Minibinder mutations against DNA repair protein RadC

The target is DNA repair protein RadC from Enterobacterales.

Target sequence: MLNSELILAKENQELLNDKIIQQTIAILDSRLKVKGIEITGVEDAINYLRLQLELEEIEVFCVLFLDNKNRVIEFQKMFYGSIRSVEIHLREIIKVVLALNASAIIIAHNHPSGKAEPGNMDCILTNKISNLLNLMDIRFIDHIIIGHNEYISFAEHGLLI

Starting binder: SRLERARQRAVEALEEYPRAAARAAESGSGEALAEREAAVREAYRAVADFLEILVPQMEREVRRGGATNRGRRRPRLYRYLLIALRKTLQ

Structure prediction before any mutation:
């Protein structure tokens, strides 16, 4: 038996496993909107965010849009890569909030390094979006950063203004 | 093997769910909707059973191999999915 044949068979099995996983995640995701899953604490959001972000190799910035009962209306991966302009991020997020008539949001992103500690730009964005949403009477619930086996919630660490 | 049988059941259940969903969309009957819901719960159950076997094996392999951060991602994702399925099936 050739070593290359064993390697290929293992790779094919891994691809099949990944397909099963991705199909299952897709089903869970499609039913999220239909079921209106209620977010009652940070733990509910973190497990879902880990499913969506764990394999991302670059920073992905995403938003959970919620109704007035904290049920998920929509989840969007909105920006890929490092923050280039805080103002552009704010504008695009607000456009979607208004289009969906969202009452609240949770923002989140991953750090591909695996360290969940907030960077300076994370804090700047968080402060600006909190101020803007407060003016609009839209609840800014949290900013969650996903690392590897760790997370930071701005709310839990008293980092929200 | 036990793992192969569990994988095959997961594949079959994942293939059946879209068919049941399509029948429910075409018919709209209460029976077809109930079949869709039963099919999704079976898919979740079959995948969870598969992951109960697979994930510990993957985690042991990572510990033995001194895997890179990148190589540790797949077992973590699979573990997170298993946790989500357990909660959904409660």
């Amino acid at each position: 038996m050739l070593n290359s044949e064993l390697i290929l068979a293992k790779e094919n099995q891994e691809l099949l496993n990944d397909k099963i996983i991705q199909q299952t995640i897709a089903i869970l995701d499609s039913r999220l909107k239909v079921k209106g899953i209620e977010i009652t604490g940070v733990e509910d959001a973190i497990n879902y965010l880990r499913l969506q972000l764990e394999l991302e190799e670059i920073e992905v910035f995403c938003v959970l849009f919620l109704d007035n009962k904290n049920r998920v209306i929509e989840f969007q991966k909105m920006f890929y890569g490092s923050i280039r302009s805080v103002e552009i991020h704010l504008r695009e997020i607000i456009k979607v909030v208004l289009a969906l008539n969202a009452s609240a949001i949770i923002i989140a992103h991953n750090h591909p390094s695996g360290k969940a500690e907030p960077g300076n730009m994370d804090c700047i964005l968080t402060n600006k979006i909190s101020n803007l949403l407060n003016l609009m009477d839209i609840r800014f619930i949290d900013h969650i950063i996903i690392g590897h086996n760790e997370y930071i919630s701005f709310a839990e660490h008293g980092l929200l203004i | 093997s036990r793992l192969e049988r569990a994988r095959q059941r997961a594949v079959e259940a994942l293939e059946e769910y879209p068919r049941a969903a399509a029948r429910a969309a075409e018919s709209g009957s209460g029976e077809a909707l109930a079949e869709r819901e039963a099919a999704v719960r079976e898919a979740y159950r079959a995948v969870a059973d598969f992951l109960e076997i697979l994930v510990p094996q993957m985690e042991r392999e990572v510990r033995r191999g001194g895997a890179t951060n990148r190589g540790r991602r797949r077992p973590r994702l699979y573990r997170y999915l298993l946790i989500a399925l357990r909660k959904t099936l409660q």

All structures and binding effects described here are computed, not measured.

Predicted affinity following N69Q and Y80D turns out lower. The binder's Tyr80 lies against target Arg50 and Glu54 and hydrogen-bonds to Asn149, whereas Asp80 only grazes the surface. Binder Arg76 also loses its salt bridge to Glu54. A short acid probably suits this spot poorly, though the change at binder position 69, which gives up a faint contact with target His148, may contribute.

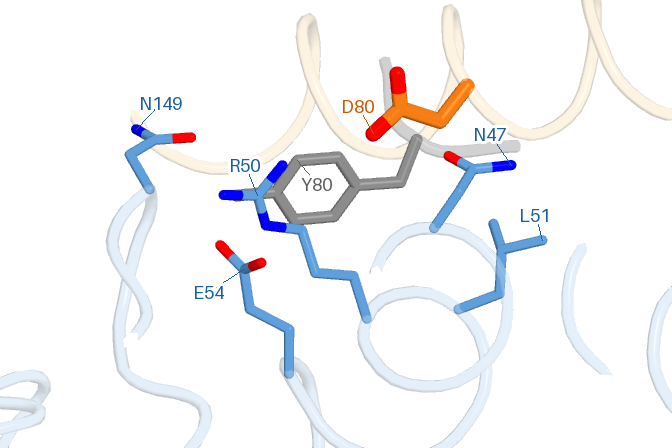
Y80D near target Arg50, Glu54 and Asn149, with the old side chain gray, the new one orange and target residues blue. In every panel, a dashed line is a polar contact in that particular model; only those that persist from model to model count as bonds in the text.

Introducing R7K and E37R leaves the expected affinity about unchanged, and the parent stays. Binder Lys7 keeps arginine's contacts with target Asn17 and Ile20, loses Leu16 and hydrogen-bonds to Gln13. Reversing the charge at binder position 37 removes a salt bridge to target Arg31, which suggests that this pair is dispensable.

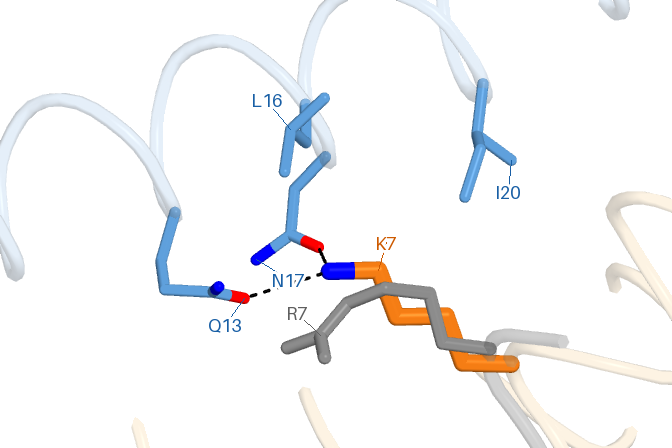
R7K beside target Gln13, Leu16, Asn17 and Ile20.

The binder is altered by L51M and Y80D, and its modelled grip loosens. Its Met51 rests on target Ile21 as leucine does, but Asp80 finds no lasting partner, and binder Arg76 again parts from target Glu54. With two weaker mutants sharing it, Y80D is the likelier cause.

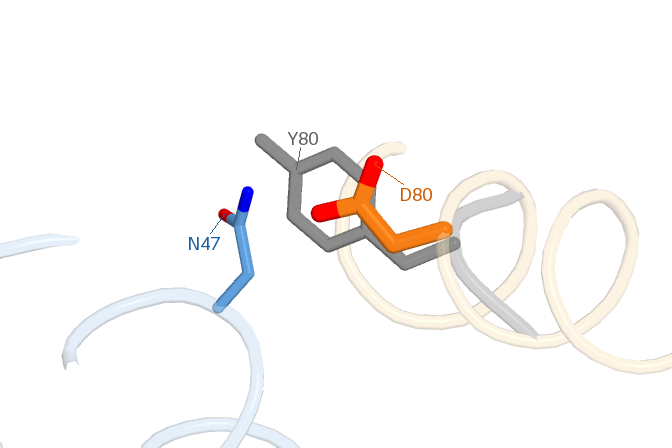
Y80D near target Asn47, with the parent laid onto the new pose.

After V11E and L81D, computed affinity is far lower. Binder Leu81 sits among target Ile21, Thr24, Ile25 and Leu51; Asp81 leaves that largely nonpolar patch for Leu55, and the binder shifts position. Its Glu11 still meets target Ile20. Both mutations put charge against hydrophobic surface, where shedding water is presumably costly.

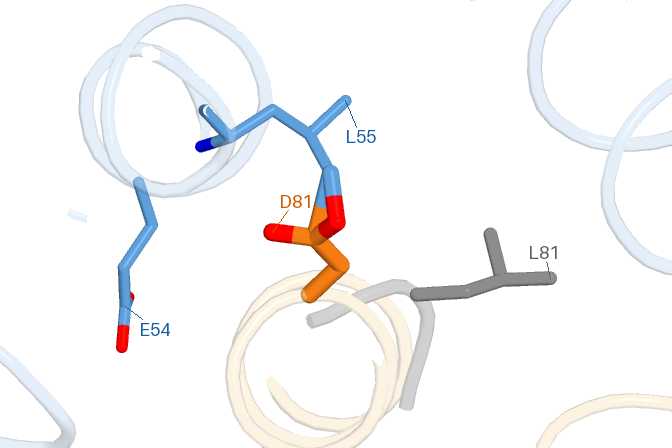
L81D near target Glu54 and Leu55, with the parent laid onto the new pose.

Introducing F50Y and L81I decreases predicted affinity. Binder Tyr50 stays on target Ile20 and gains a hydrogen bond to Asn17, but binder Arg7 loses its own bond to that residue. The binder's Ile81 no longer reaches target Thr24. The new hydrogen bond may be merely a trade, while isoleucine's branched shape may fit less well than leucine.

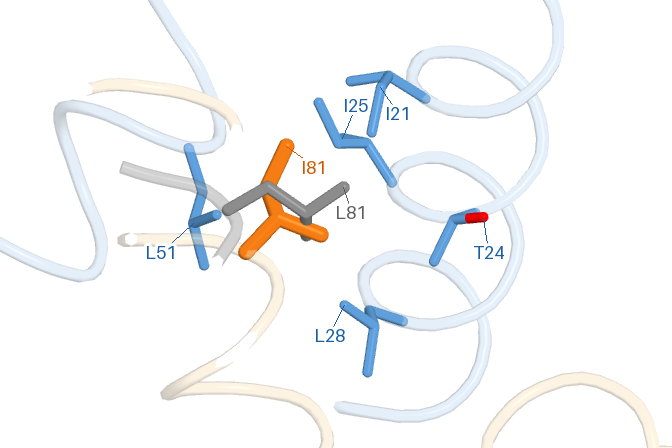
L81I among target Ile21, Thr24, Ile25, Leu28 and Leu51.

With V47L and L77Q, the binder's modelled grip tightens, and this mutant becomes the parent. Its Leu47 covers target Ile20 and Thr24 as valine does. Its Gln77 keeps target Leu55 but gives up leucine's packing against Ile21, Leu51 and Glu54. Meanwhile binder Tyr80 gains contact with target Leu51, a hydrogen bond to Glu54 and a backbone hydrogen bond to Asn47. Better seating of the tyrosine could explain the gain, though neither mutation is tested alone.

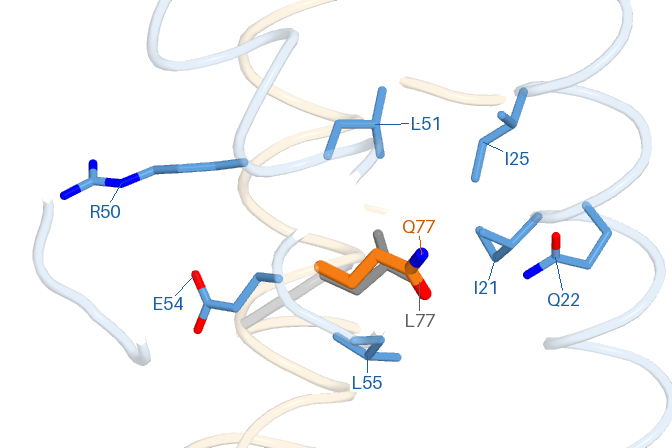
L77Q beside target Ile21, Leu51, Glu54 and Leu55.

Expected affinity following R41H, Y44F and L47V turns out higher, and all three are carried forward. Binder Phe44 keeps tyrosine's contacts with target Ile27 and Leu28 and adds Thr24 and Arg31, so losing the hydroxyl may let the ring settle more closely. Binder position 41 has no stable contact in either form, and the restored Val47 touches the same residues as leucine.

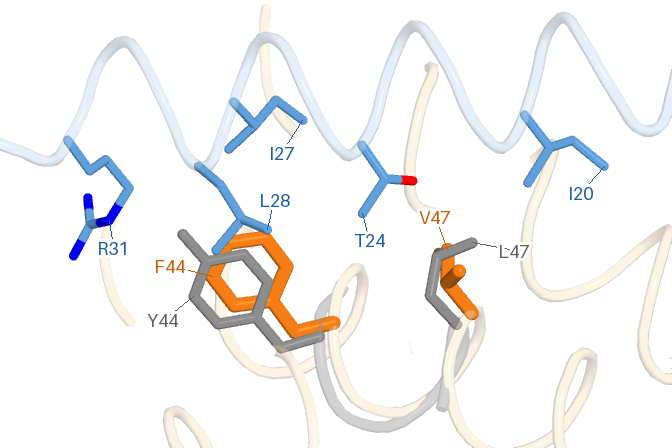
Y44F and L47V against target Ile20, Thr24, Ile27, Leu28 and Arg31.

Putting R74G and Y80H into the binder sharply decreases its predicted affinity. Its Gly74 cannot make arginine's salt bridge to target Asp18 and may destabilize the third helix. Its His80 still hydrogen-bonds to target Glu54, but loses the packing there and the backbone bond to Asn47. The salt bridge from binder Arg70 to target Glu57 goes too.

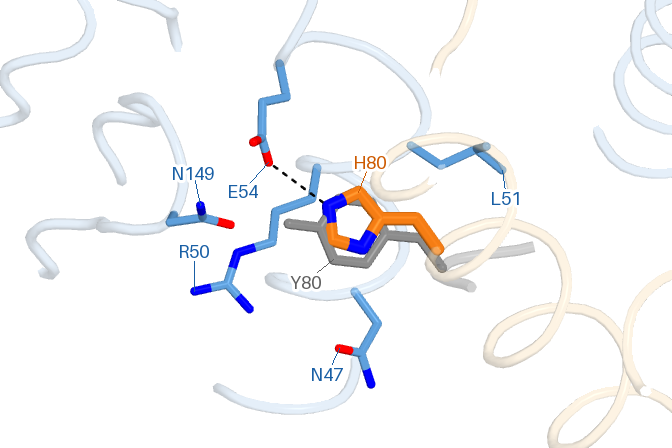
Y80H near target Asn47, Arg50, Leu51 and Glu54.

The binder is altered by F44A and Q77L, and its computed hold weakens. Its Ala44 is too short to reach target Thr24, Ile27, Leu28 or Arg31, all of which phenylalanine touches. Binder Leu77 regains packing against target Ile21, Leu51 and Glu54 but loses glutamine's hydrogen bond to the Leu51 backbone. Either loss could matter.

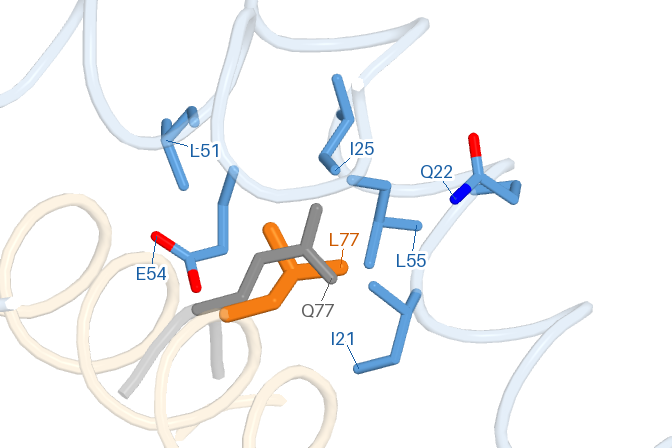
Q77L among target Ile21, Leu51, Glu54 and Leu55.

Predicted affinity after V11I and R70K is about the same, so neither is kept. Binder Ile11 still touches target Ile20, and binder Lys70 preserves the salt bridge to target Glu57, although binder Arg73 loses its own. Both positions appear to tolerate a similar side chain.

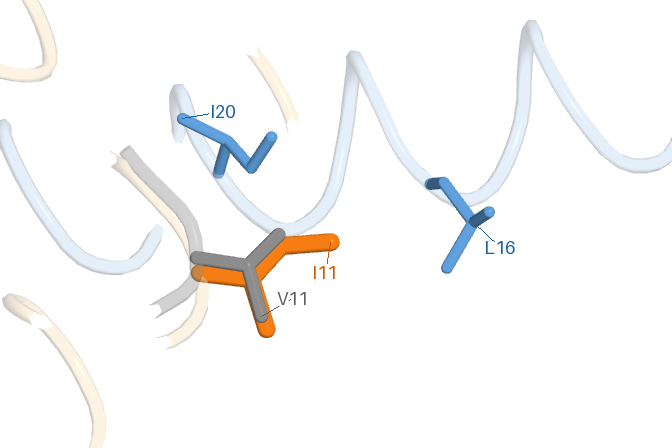
V11I beside target Leu16 and Ile20.

Introducing L14A, V47D and Y78Q greatly decreases modelled affinity and moves the binder on the target. Its Ala14 loses target Ile20 and Gln23, and its Asp47 leaves target Ile20 and Thr24 for Ile27. Binder Gln78 gives up tyrosine's packing against target Asn17 and Ile21 and its hydrogen bonds to Asp18. Nonpolar surface disappears from all three helices, so no single mutation can be blamed.

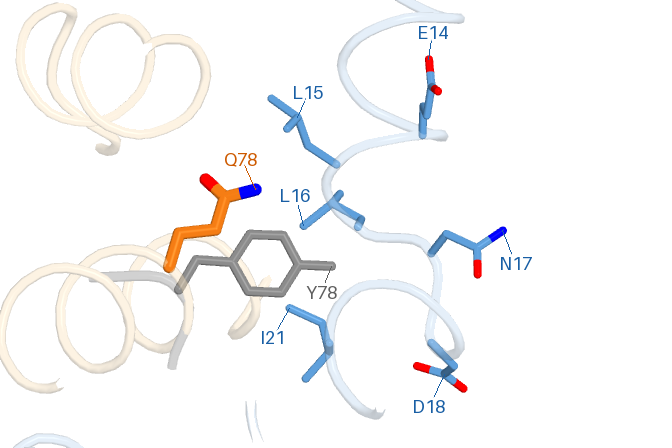
Y78Q near target Asn17, Asp18 and Ile21, with the parent laid onto the new pose.

With V40P and F44L, the expected grip stays much as it is, and the parent is retained. Binder Leu44 loses target Thr24 but still covers Ile27, Leu28 and Arg31, suggesting that an aromatic ring is optional. Binder Pro40 only brushes target Arg31, and binder Glu37 loses its salt bridge there, again at little apparent cost.

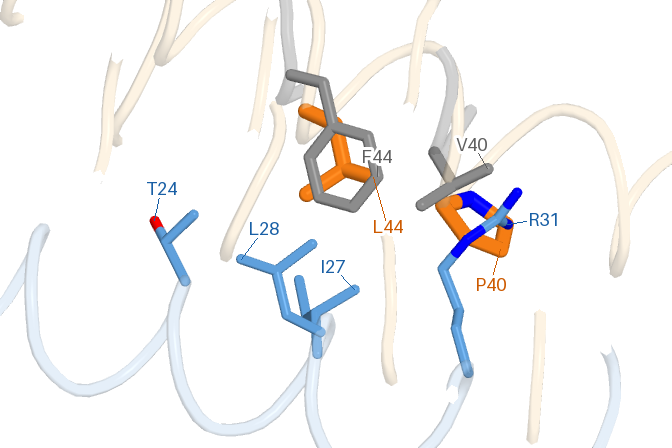
F44L and V40P beside target Thr24, Ile27, Leu28 and Arg31.

Computed affinity following L85V and T88N turns out higher, making this mutant the parent. Binder Leu85 lies against target Thr24 and Leu28, while Val85 merely skims Thr24. Binder Asn88, like threonine, hardly reaches the target, grazing Leu28 and now Lys35. Contacts are mostly lost, and they do not explain the improvement.

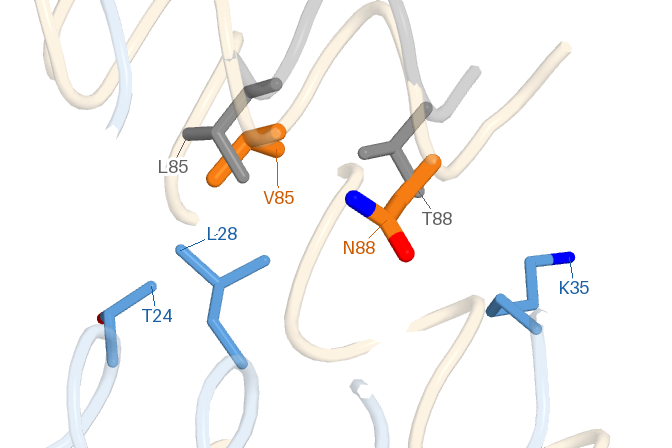
L85V and T88N near target Thr24, Leu28 and Lys35.

Introducing Y17W and Q77L lowers predicted affinity by a wide margin. Binder Trp17 meets target Ile27 as tyrosine does, and binder Leu77 again spreads over target Ile21, Leu51 and Glu54. However, binder Tyr80 loses target Leu51, and binder Arg73 and Arg74 lose salt bridges to target Glu57 and Glu14, respectively. Leucine may displace its neighbors, though the bulkier tryptophan could also be responsible.

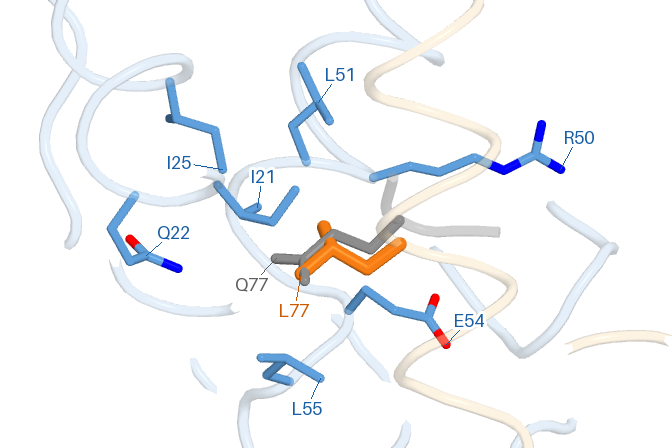
Q77L near target Ile21, Arg50, Leu51, Glu54 and Leu55.

The binder is altered by Q77L and Y78E, and its modelled grip loosens greatly. Its Leu77 trades target Leu55 for Ile21 and Leu51. Its Glu78 keeps target Ile21 but loses Asn17 and the hydrogen bond to Asp18, whose negative charge may repel it. Binder Arg70 also separates from target Glu57.

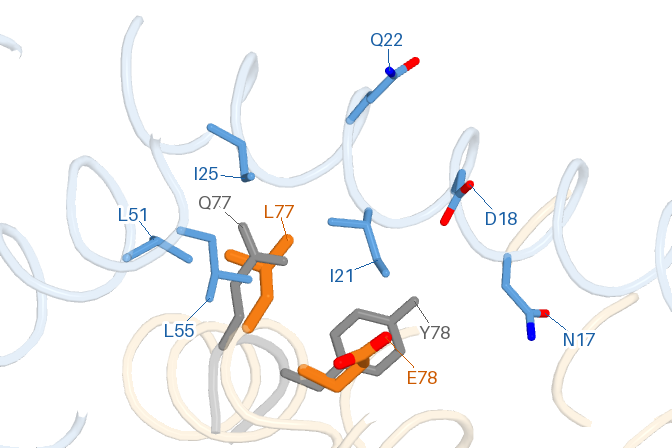
Q77L and Y78E beside target Asn17, Asp18, Ile21, Leu51 and Leu55.

After L81V and K87L, expected affinity is far lower. Binder Val81 touches target Ile21, Thr24 and Ile25 but no longer reaches Leu51. Binder Leu87 exchanges lysine's faint contact with target Asp44 for packing against Asn47, and binder Arg70 loses its salt bridge to target Glu57. The result fits a preference for leucine at position 81, without isolating it.

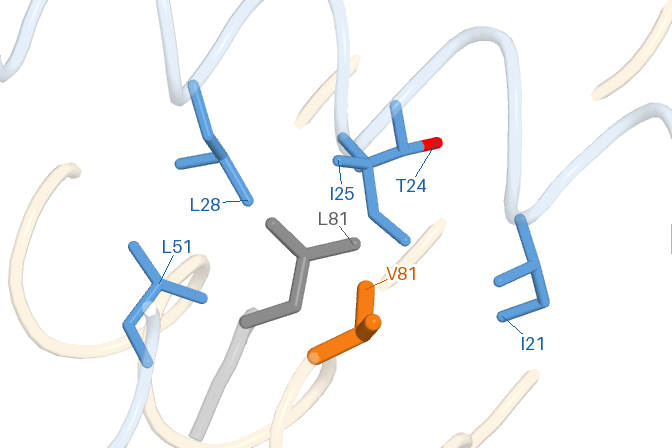
L81V among target Ile21, Thr24, Ile25, Leu28 and Leu51.

The best design carries R41H, Y44F, L77Q, L85V and T88N. It is predicted to bind far better than the starting binder, with a confidently modelled interface.

Final binder: SRLERARQRAVEALEEYPRAAARAAESGSGEALAEREAAVHEAFRAVADFLEILVPQMEREVRRGGATNRGRRRPRQYRYLLIAVRKNLQ

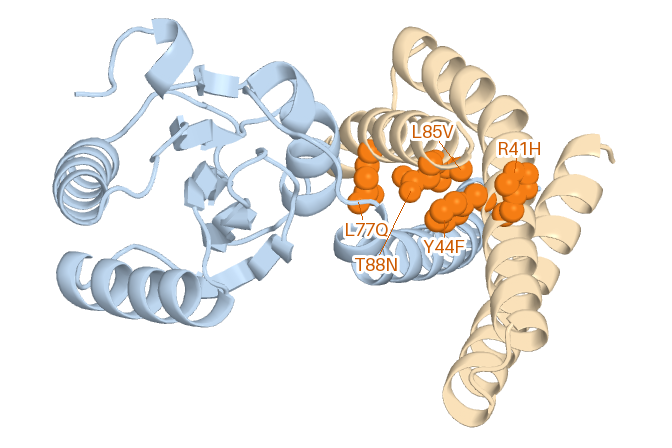
The final complex, with the target pale blue, the binder pale orange and side chains that differ from the start as orange spheres.

The predictions favor a nonpolar binder face along the target helix bearing Ile20, Ile21, Thr24, Ile27 and Leu28, though every preference is inferred from combined mutations. On the binder, that means hydrophobic side chains at 11, 14 and 47, phenylalanine or leucine at 44, and leucine at 81. Tyrosines at 78 and 80 combine packing with hydrogen bonds to target Asp18 and Glu54. Positive residues at binder positions 70, 73, 74 and 76 complement target Glu14, Asp18, Glu54 and Glu57.

Glutamine is favored at binder position 77 even though leucine touches more of the target, and Val85 with Asn88 is favored for reasons that remain unclear. The predictions argue against acids at binder positions 11, 47, 78, 80 and 81, against isoleucine or valine at 81, and against trimming Leu14, Phe44 or Arg74 to a residue too small to reach the target.